Engineer: The target is DhaM, the phosphotransferase subunit of the PTS-dependent dihydroxyacetone kinase from Lactococcus lactis subsp. lactis.

Target sequence: MTYGIVIVSHSPEIASGLKKLIREVAKNISLTAIGGLENGEIGTSFDRVMNAIEENEADNLLTFFDLGSARMNLDLVSEMTDKELTIFNVPLIEGAYTASALLEAGATFEAIKEQLEKMLIEK

Starting antibody Fv, numbered sequentially along each chain: VH: QVQLQESGPGLVKPSQTLSLTCSFSGFSLTAKHSSFGWIRQPSGKGLEWLAHIDWQDTTYYNPSLKSRLTISKDTSKNQVSLKITSVTAADTAVYFCAHANHLDERIDYWGQGTLVTVSS VL: DIQMTQSTSSLSASVGDRVTITCRASQSIGKFLNWYQQKPGKAVKLLIYYASKLQSGVPSRFSGSGSGTDYTLTISSLQQEDFATYFCQQSFMYPLTFGQGTKLEIK

Here is the predicted structure of the unmutated complex.
């Protein structure tokens, strides 16, 4: 797969719940979701984010996050992975859901990117 | 200078497999964000997109024909190939190979086309 | 699938005329609309992409416009070499689909 979706949240429950919601409309996409620290507490872990990126079958990843320190880990992983990451400053739920539904429906990358650009927020 | 050259059998009998090859020059099949593929045009009719293969070997097929189509890429020969199984008279067309920008799928280079006729 | 309709299959015009060719999509395609020129015996040529962007090497007499479902290609002053068939194509979603074409003929 050329494109895939990665979800990074501070909450394991948000990550797993959002993945489940997305799978209702996007059964065939490459999707990984990670949330929380290794011990299940609230936060983000560089190692867990790196694993989610590397375990995704796609080489070009559309990435979505909830809060600013998740962005920081995505930036660091982007410098270390051979994969191409696009990190979207959009609402986590609306952005990841929209991108996943469009990818499943067969939208082109620029079409997905343009739809997400309508949702940009400061994080 | 980018050049695309189709090669095909000209005449194919019904029920056989149609094989087409496109040779690329002046362009690498691994160039980032590139797609390579095939469009056909039956006589006096419109264009029909068949398949693309991107620089990372992901394949995209027209769902109306997907069960009969196989696209492949040979980077050592700088060639992209299409096979269409179980051909009928409806597969008679001019077949174009193409290069597209994969990000937005604008088709920026086309070959001149090769006619394939399906007839007994 | 997104269907592309060019309601006019053939147009007659003279050198120097302003010509407009239309294309309609069955749903909004967000300006992901390309225009191509086809002449017998020659490779198909990309003219316009993203509704209005001129491909490198294409004369400035060609222009495109539109949004949503309705798009146009305009030739501001028709030249002898512009007599051809013109196709629109959406690049919003796979499968990629084309209009049926508009043949531009000498009057």
């Amino acid at each position: 797969m050329t494109y895939g979706i990665v979800i990074v949240s501070h909450s394991p429950e948000i990550a797993s719940g959002l993945k489940k919601l997305i799978r209702e409309v996007a059964k065939n996409i490459s999707l990984t979701a990670i949330g929380g620290l290794e011990n299940g507490e609230i936060g983000t872990s560089f190692d867990r984010v790196m694993n989610a990126i590397e375990e995704n079958e796609a080489d070009n990843l559309l990435t979505f996050f909830d809060l600013g320190s998740a962005r920081m880990n995505l930036d660091l992983v982007s410098e270390m992975t051979d994969k191409e990451l696009t990190i979207f400053n959009v609402p986590l739920i609306e952005g990841a859901y929209t991108a996943s539904a469009l990818l499943e429906a067969g939208a082109t990358f620029e079409a997905i990117k343009e739809q997400l650009e309508k949702m940009l927020i400061e994080k | 200078q980018v050049q695309l050259q189709e090669s095909g059998p000209g005449l194919v009998k019904p029920s056989q497999t149609l094989s087409l090859t496109c040779s690329f020059s002046g362009f690498s099949l691994t160039a980032k964000h590139s797609s390579f593929g095939w469009i056909r045009q039956p006589s006096g009719k419109g264009l029909e997109w068949l398949a693309h293969i991107d620089w990372q070997d992901t394949t995209y097929y027209n769902p109306s024909l997907k069960s009969r189509l196989t696209i492949s890429k040979d980077t050592s020969k700088n060639q992209v190939s299409l096979k269409i199984t179980s051909v009928t008279a409806a597969d008679t067309a001019v077949y174009f190979c193409a290069h597209a920008n994969h990000l937005d799928e604008r088709i920026d280079y086309w070959g001149q086309g090769t006619l394939v006729t399906v007839s007994s | 699938d997104i269907q592309m309709t060019q309601s006019t299959s053939s147009l007659s015009a003279s050198v120097g005329d302003r010509v407009t060719i239309t294309c309609r999509a069955s749903q909004s395609i967000g300006k992901f609309l390309n225009w191509y020129q086809q002449k017998p015996g020659k490779a198909v040529k990309l003219l316009i992409y993203y509704a209005s962007k001129l491909q490198s090497g294409v004369p400035s007499r060609f222009s495109g416009s539109g949004s949503g479902t309705d798009y146009t290609l305009t030739i501001s002053s028709l030249q002898q070499e512009d007599f051809a068939t013109y196709f629109c194509q959406q690049s919003f979603m796979y499968p990629l689909t084309f209009g049926q074409g508009t043949k531009l003929e000498i009057k």

Analyst: All structures here are modelled, and the effects on binding are predicted from them rather than measured.

Engineer: What does VH Leu103Tyr, in CDR-H3, do?

Analyst: It is predicted to impair binding severely. Leucine rests against target Phe109 and shares a backbone hydrogen bond with Glu110. With tyrosine, the model cannot place the antibody reliably, so perhaps the rigid ring fits poorly here.

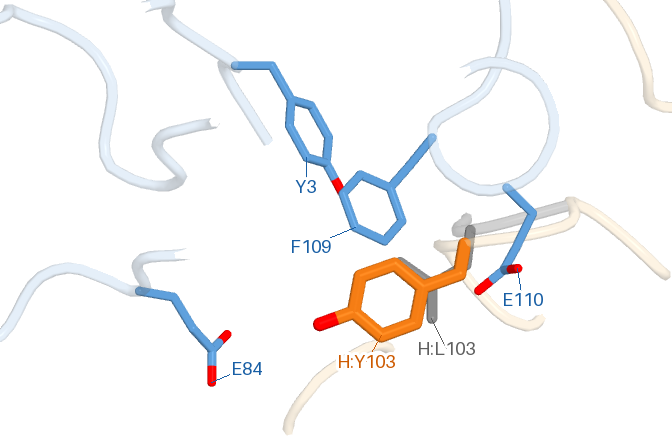
VH Leu103Tyr, with the old side chain gray, the new one orange, and target Tyr3, Glu84, Phe109 and Glu110 blue. The close-ups each come from a single predicted structure, whose polar contacts are dashed; the text goes by what most predictions agree on, which may be fewer bonds.

Engineer: And VL Ser91Gly, in CDR-L3?

Analyst: Predicted binding is essentially unchanged, and the parent sequence keeps serine. Both residues hydrogen-bond to target Thr108 through their backbone, which probably explains why the side chain matters little.

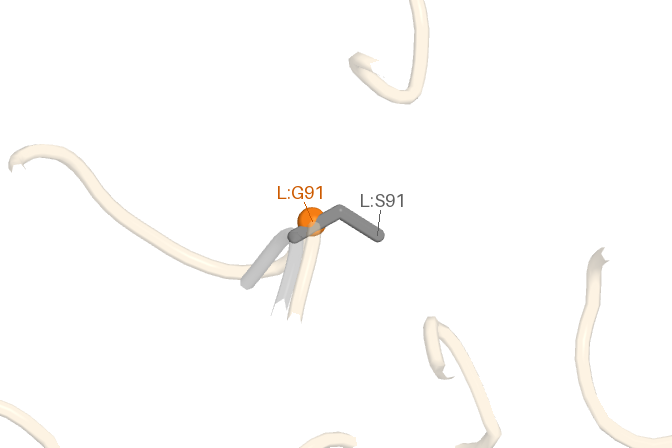
VL Ser91Gly, with no target residue near enough to show.

Engineer: What about VH Leu103Arg?

Analyst: This variant is more likely to bind, by the model, and becomes the parent sequence. Arginine preserves leucine's contacts, adding a backbone hydrogen bond with target Phe109 and a salt bridge with Glu110. Its flexible stem seems to pack as leucine does while its positive tip finds an acid, despite target Lys113 nearby.

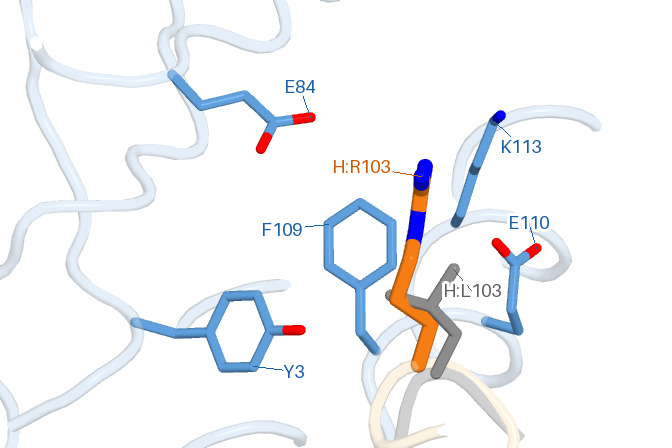
VH Leu103Arg with target Tyr3, Glu84, Phe109, Glu110 and Lys113.

Engineer: How does VH Gln56Ile, in CDR-H2, fare?

Analyst: It is predicted to impair binding. Glutamine hydrogen-bonds to target Asp59 and Asn60, whereas isoleucine only leans on Asp59. Losing a polar group at this polar patch is a plausible cause, though neighbouring contacts also shift.

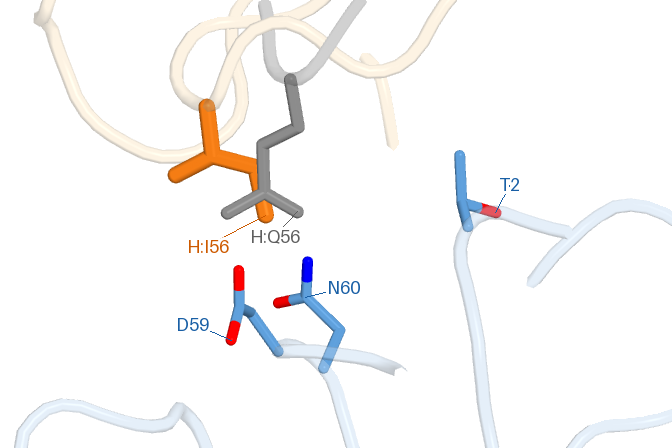
VH Gln56Ile with target Thr2, Asp59 and Asn60.

Engineer: And next door, VH Trp55Ser?

Analyst: The variant is about as likely to bind, by the model, and is not kept. Tryptophan lies against target Thr2 and Asn60, while serine makes no lasting contact. The ring appears dispensable, or new contacts from VH Thr58 and Tyr60 to the target's first two residues compensate.

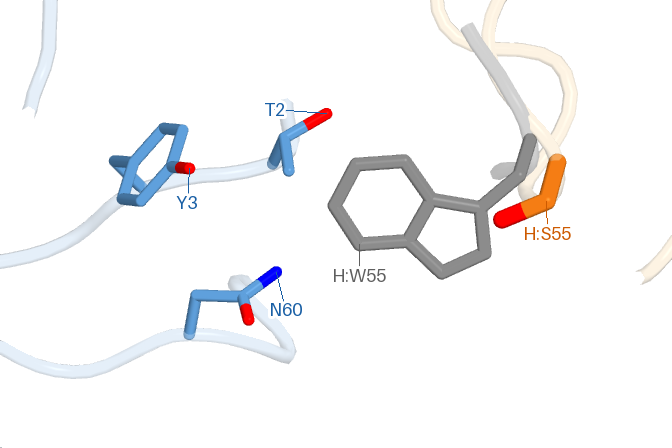
VH Trp55Ser with target Thr2, Tyr3 and Asn60.

Engineer: Suppose VH Trp55Asp and Gln56His come together with VH His102Lys in CDR-H3.

Analyst: The trio is predicted to improve binding slightly, and all three enter the parent sequence. VH Asp55 gives up tryptophan's contacts, and VH His56 rests on target Asp59 without glutamine's hydrogen bonds. VH Lys102 hydrogen-bonds through its backbone to target Tyr3, where histidine had packed. No single replacement can take the credit.

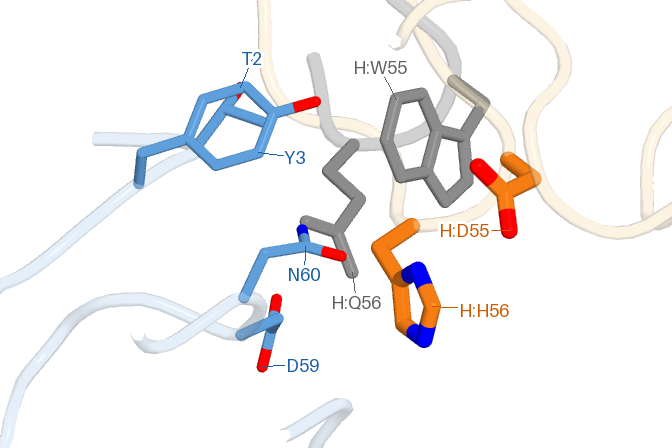
VH Gln56His and Trp55Asp with target Thr2, Tyr3, Asp59 and Asn60.

Engineer: What happens with VL Gly30Ser, in CDR-L1?

Analyst: By the model, it is less likely to bind. Glycine only grazes target Glu114, and serine gains a hydrogen bond to Gln115, but VL Phe92 loses its backbone bond to target Thr108. That exchange may be unfavorable, or the loop may need glycine's flexibility.

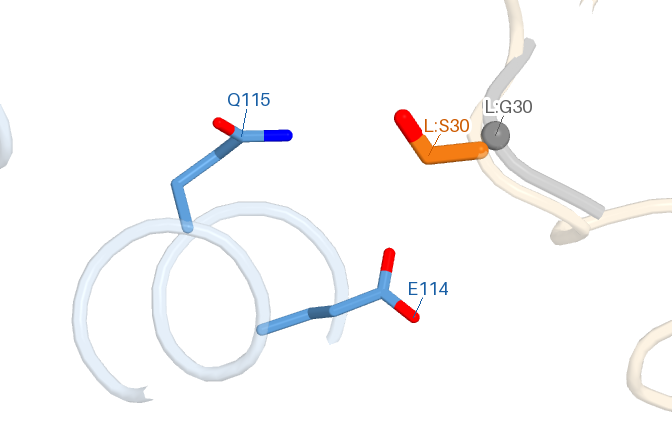
VL Gly30Ser with target Glu114 and Gln115.

Engineer: And VL Met93Leu, in CDR-L3?

Analyst: This is predicted to improve binding and joins the parent sequence. Methionine touches target Ala105, Gly106 and Ala107, and leucine only the latter two, so local contacts do not explain the gain. It may arise across the interface, where VH Asp54 and Lys102 now hydrogen-bond to target Asn60, and VH His56 to the backbone of target Asp82, as some contacts with Met1 and Thr2 disappear.

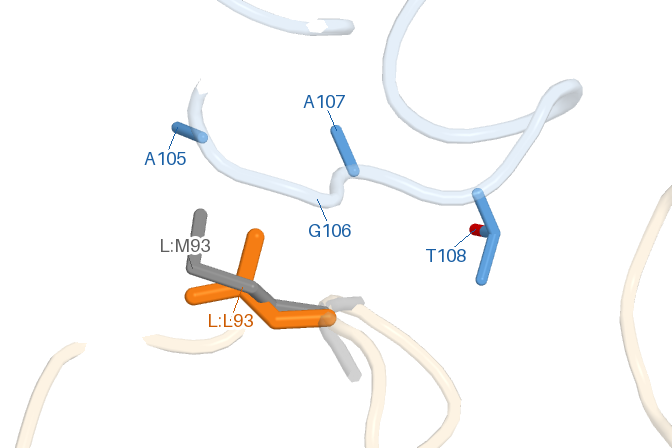
VL Met93Leu with target Ala105, Gly106, Ala107 and Thr108.

Engineer: What does VH Arg103His do?

Analyst: It leaves the variant far less likely to bind, by the model. In the current parent sequence, arginine forms a salt bridge with target Glu84 and a hydrogen bond with Thr86. Histidine retains the contacts at Phe109 and Glu110 and picks up Tyr3, but loses both of those bonds. A short, mostly neutral ring apparently cannot replace arginine's reach and charge.

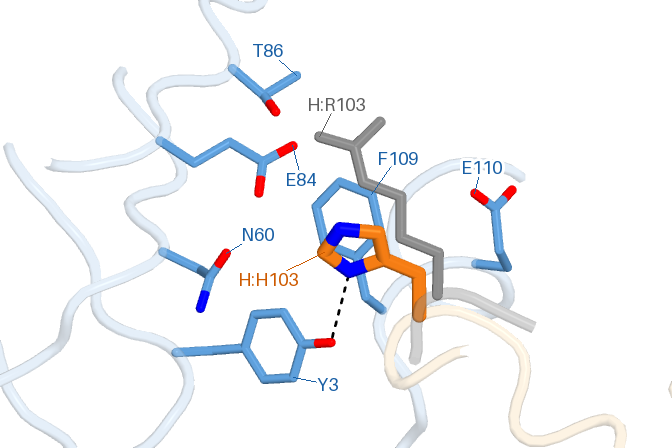
VH Arg103His with target Tyr3, Glu84, Thr86, Phe109 and Glu110.

Engineer: How about VH Lys102Thr and Arg103Phe with VL Leu93Ser?

Analyst: Together they are predicted to impair binding greatly, and no reliable bound arrangement emerges. They remove both positive charges paired with target Glu84 and shrink the side chain lying against Gly106 and Ala107. Any of these could contribute.

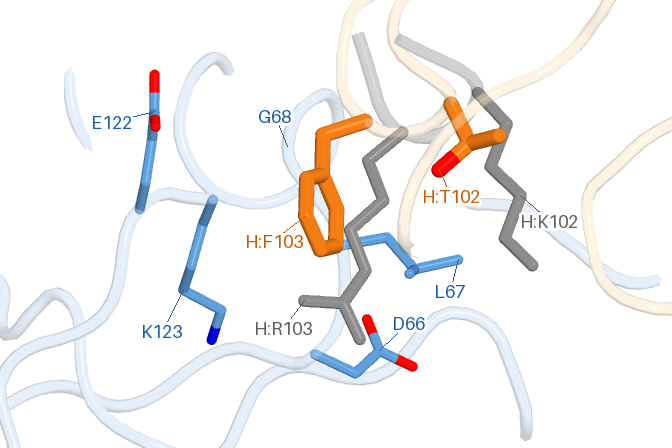
VH Arg103Phe and Lys102Thr, with the old binder overlaid on the new pose, near target Asp66, Leu67, Gly68, Glu122 and Lys123.

Engineer: And VL Phe92Thr, in CDR-L3?

Analyst: That variant is less likely to bind, by the model. The backbone hydrogen bond with target Thr108 survives, but the packing against Ala111 goes. Threonine is probably too small to cover that nonpolar spot on the helix.

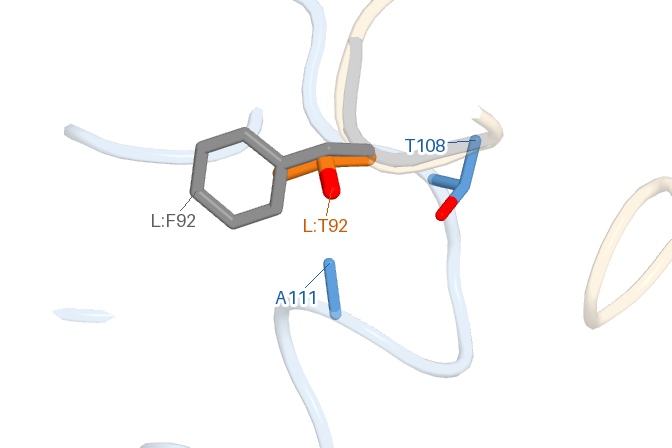
VL Phe92Thr with target Thr108 and Ala111.

Engineer: What about VH His33Arg, in CDR-H1?

Analyst: It is predicted to impair binding sharply, although a hydrogen bond to target Glu84 becomes a salt bridge. Elsewhere, VH Asp54 and His56 lose their bonds to target Asn60 and Asp82. With VH Lys102 and Arg103 already at that glutamate, another long cation may crowd the site.

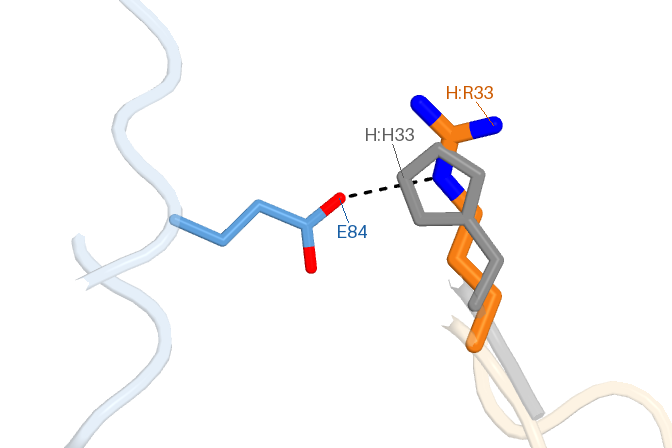
VH His33Arg with target Glu84.

Engineer: How does VH Asp54Thr, in CDR-H2, compare?

Analyst: By the model, it is less likely to bind than the parent sequence. Aspartate hydrogen-bonds to target Asn60, while threonine merely brushes Thr2. VH Arg103 also loses its bond to target Thr86, suggesting that aspartate helps hold a wider polar network in place.

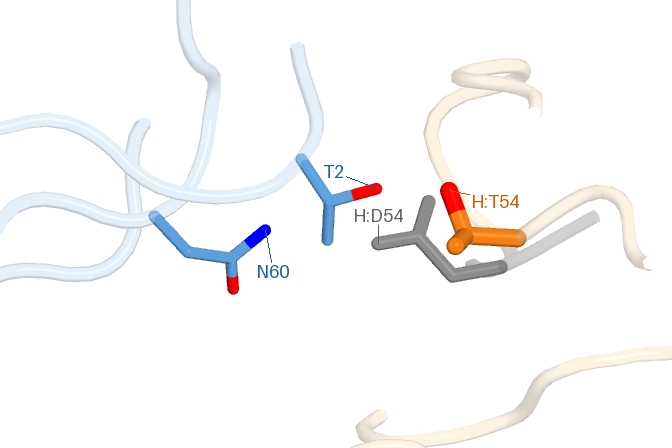
VH Asp54Thr with target Thr2 and Asn60.

Engineer: Take VH His33Glu, VH Thr58Asn in CDR-H2, and VL Phe92Glu together.

Analyst: The combination is predicted to impair binding. VH Asn58 keeps threonine's contact with target Thr2 and adds hydrogen bonds to Asp59 and the Met1 backbone. However, VH Glu33 puts a negative charge beside target Glu84 in place of a hydrogen bond, and VL Glu92 no longer covers target Ala111. These costs may outweigh the gains, but their shares cannot be separated.

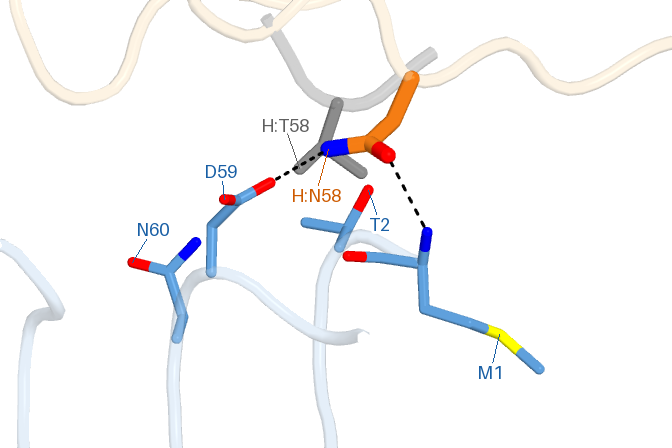
VH Thr58Asn with target Met1, Thr2, Asp59 and Asn60.

Engineer: What of VH Asp54Asn and Lys102Trp, plus VL Phe32Met in CDR-L1?

Analyst: This variant is much less likely to bind, by the model. VH Asn54 lacks aspartate's hydrogen bond to target Asn60. VH Trp102 spreads over target Thr2, Tyr3 and Asn60 but forfeits lysine's bonds to Asn60 and Glu84. VL Met32 touches target Glu110, Ala111 and Glu114, just as phenylalanine does. The lost polar bonds are a plausible cause, though no replacement is isolated.

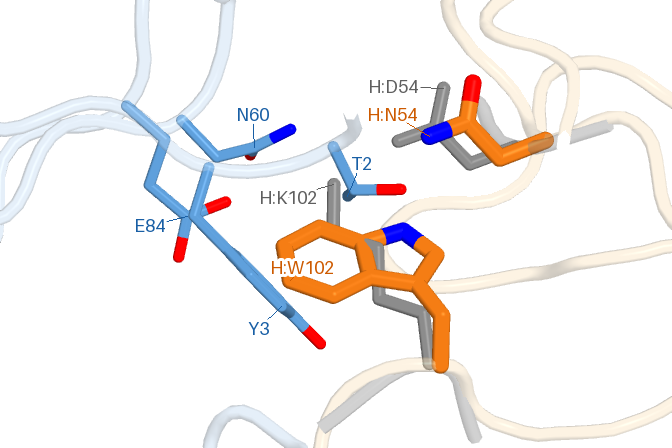
VH Lys102Trp and Asp54Asn with target Thr2, Tyr3, Asn60 and Glu84.

Engineer: And VH Asp54Gln with VL Phe32Ala and Phe92Met?

Analyst: They are predicted to impair binding heavily, and the model finds no dependable placement. The variant removes two rings that lie against the target helix around Ala111 and alters a partner of Asn60. Disturbing both patches may be too much, but there are no reliable new contacts to confirm that.

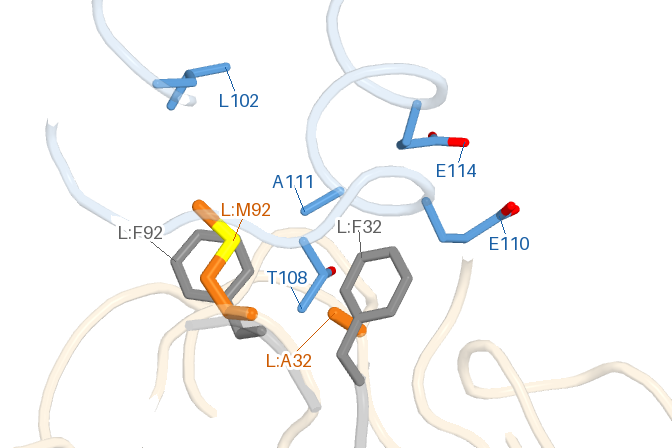
VL Phe92Met and Phe32Ala with target Leu102, Thr108, Glu110, Ala111 and Glu114.

Engineer: Which design comes out best overall?

Analyst: The one carrying VH Trp55Asp, Gln56His, His102Lys and Leu103Arg with VL Met93Leu. By the model, it is far more likely to bind than the starting Fv, and its interface is predicted with confidence.

Its sequence is: VH: QVQLQESGPGLVKPSQTLSLTCSFSGFSLTAKHSSFGWIRQPSGKGLEWLAHIDDHDTTYYNPSLKSRLTISKDTSKNQVSLKITSVTAADTAVYFCAHANKRDERIDYWGQGTLVTVSS VL: DIQMTQSTSSLSASVGDRVTITCRASQSIGKFLNWYQQKPGKAVKLLIYYASKLQSGVPSRFSGSGSGTDYTLTISSLQQEDFATYFCQQSFLYPLTFGQGTKLEIK

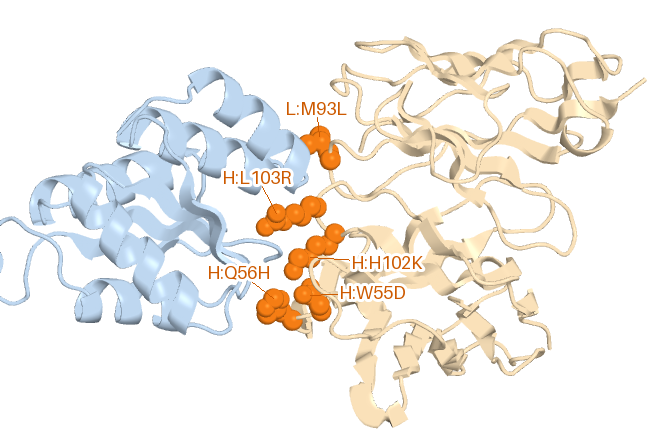
The whole final complex, with the target pale blue, the binder pale orange, and side chains that differ from the start as orange spheres.

Engineer: So what does this target want from a binder?

Analyst: The predictions favor a polar network around target Glu84 and Asn60. Arginine at VH 103 has the clearest support, reaching target Glu84 and Thr86 while lying against Phe109. Lysine at VH 102 bridges target Glu84 and Asn60, though its effect is never isolated. Histidine at VH 33, aspartate at VH 54 and a polar residue at VH 56 supply further hydrogen bonds.

On the other side, they favor backbone hydrogen bonds from VL 91, 92 and 94 to target Gly106 and Thr108, with leucine at VL 93 alongside. Phenylalanines at VL 32 and 92 cover the target helix around Ala111, with firmer evidence for VL 92. Glycine is preferred to serine at VL 30, while VH 55 and VL 91 tolerate smaller residues.

The predictions argue against rings at VH 103, arginine at VH 33, isoleucine at VH 56, and threonine at VH 54 or VL 92. They also caution against adding a hydrogen bond or salt bridge at the expense of bonds already in place.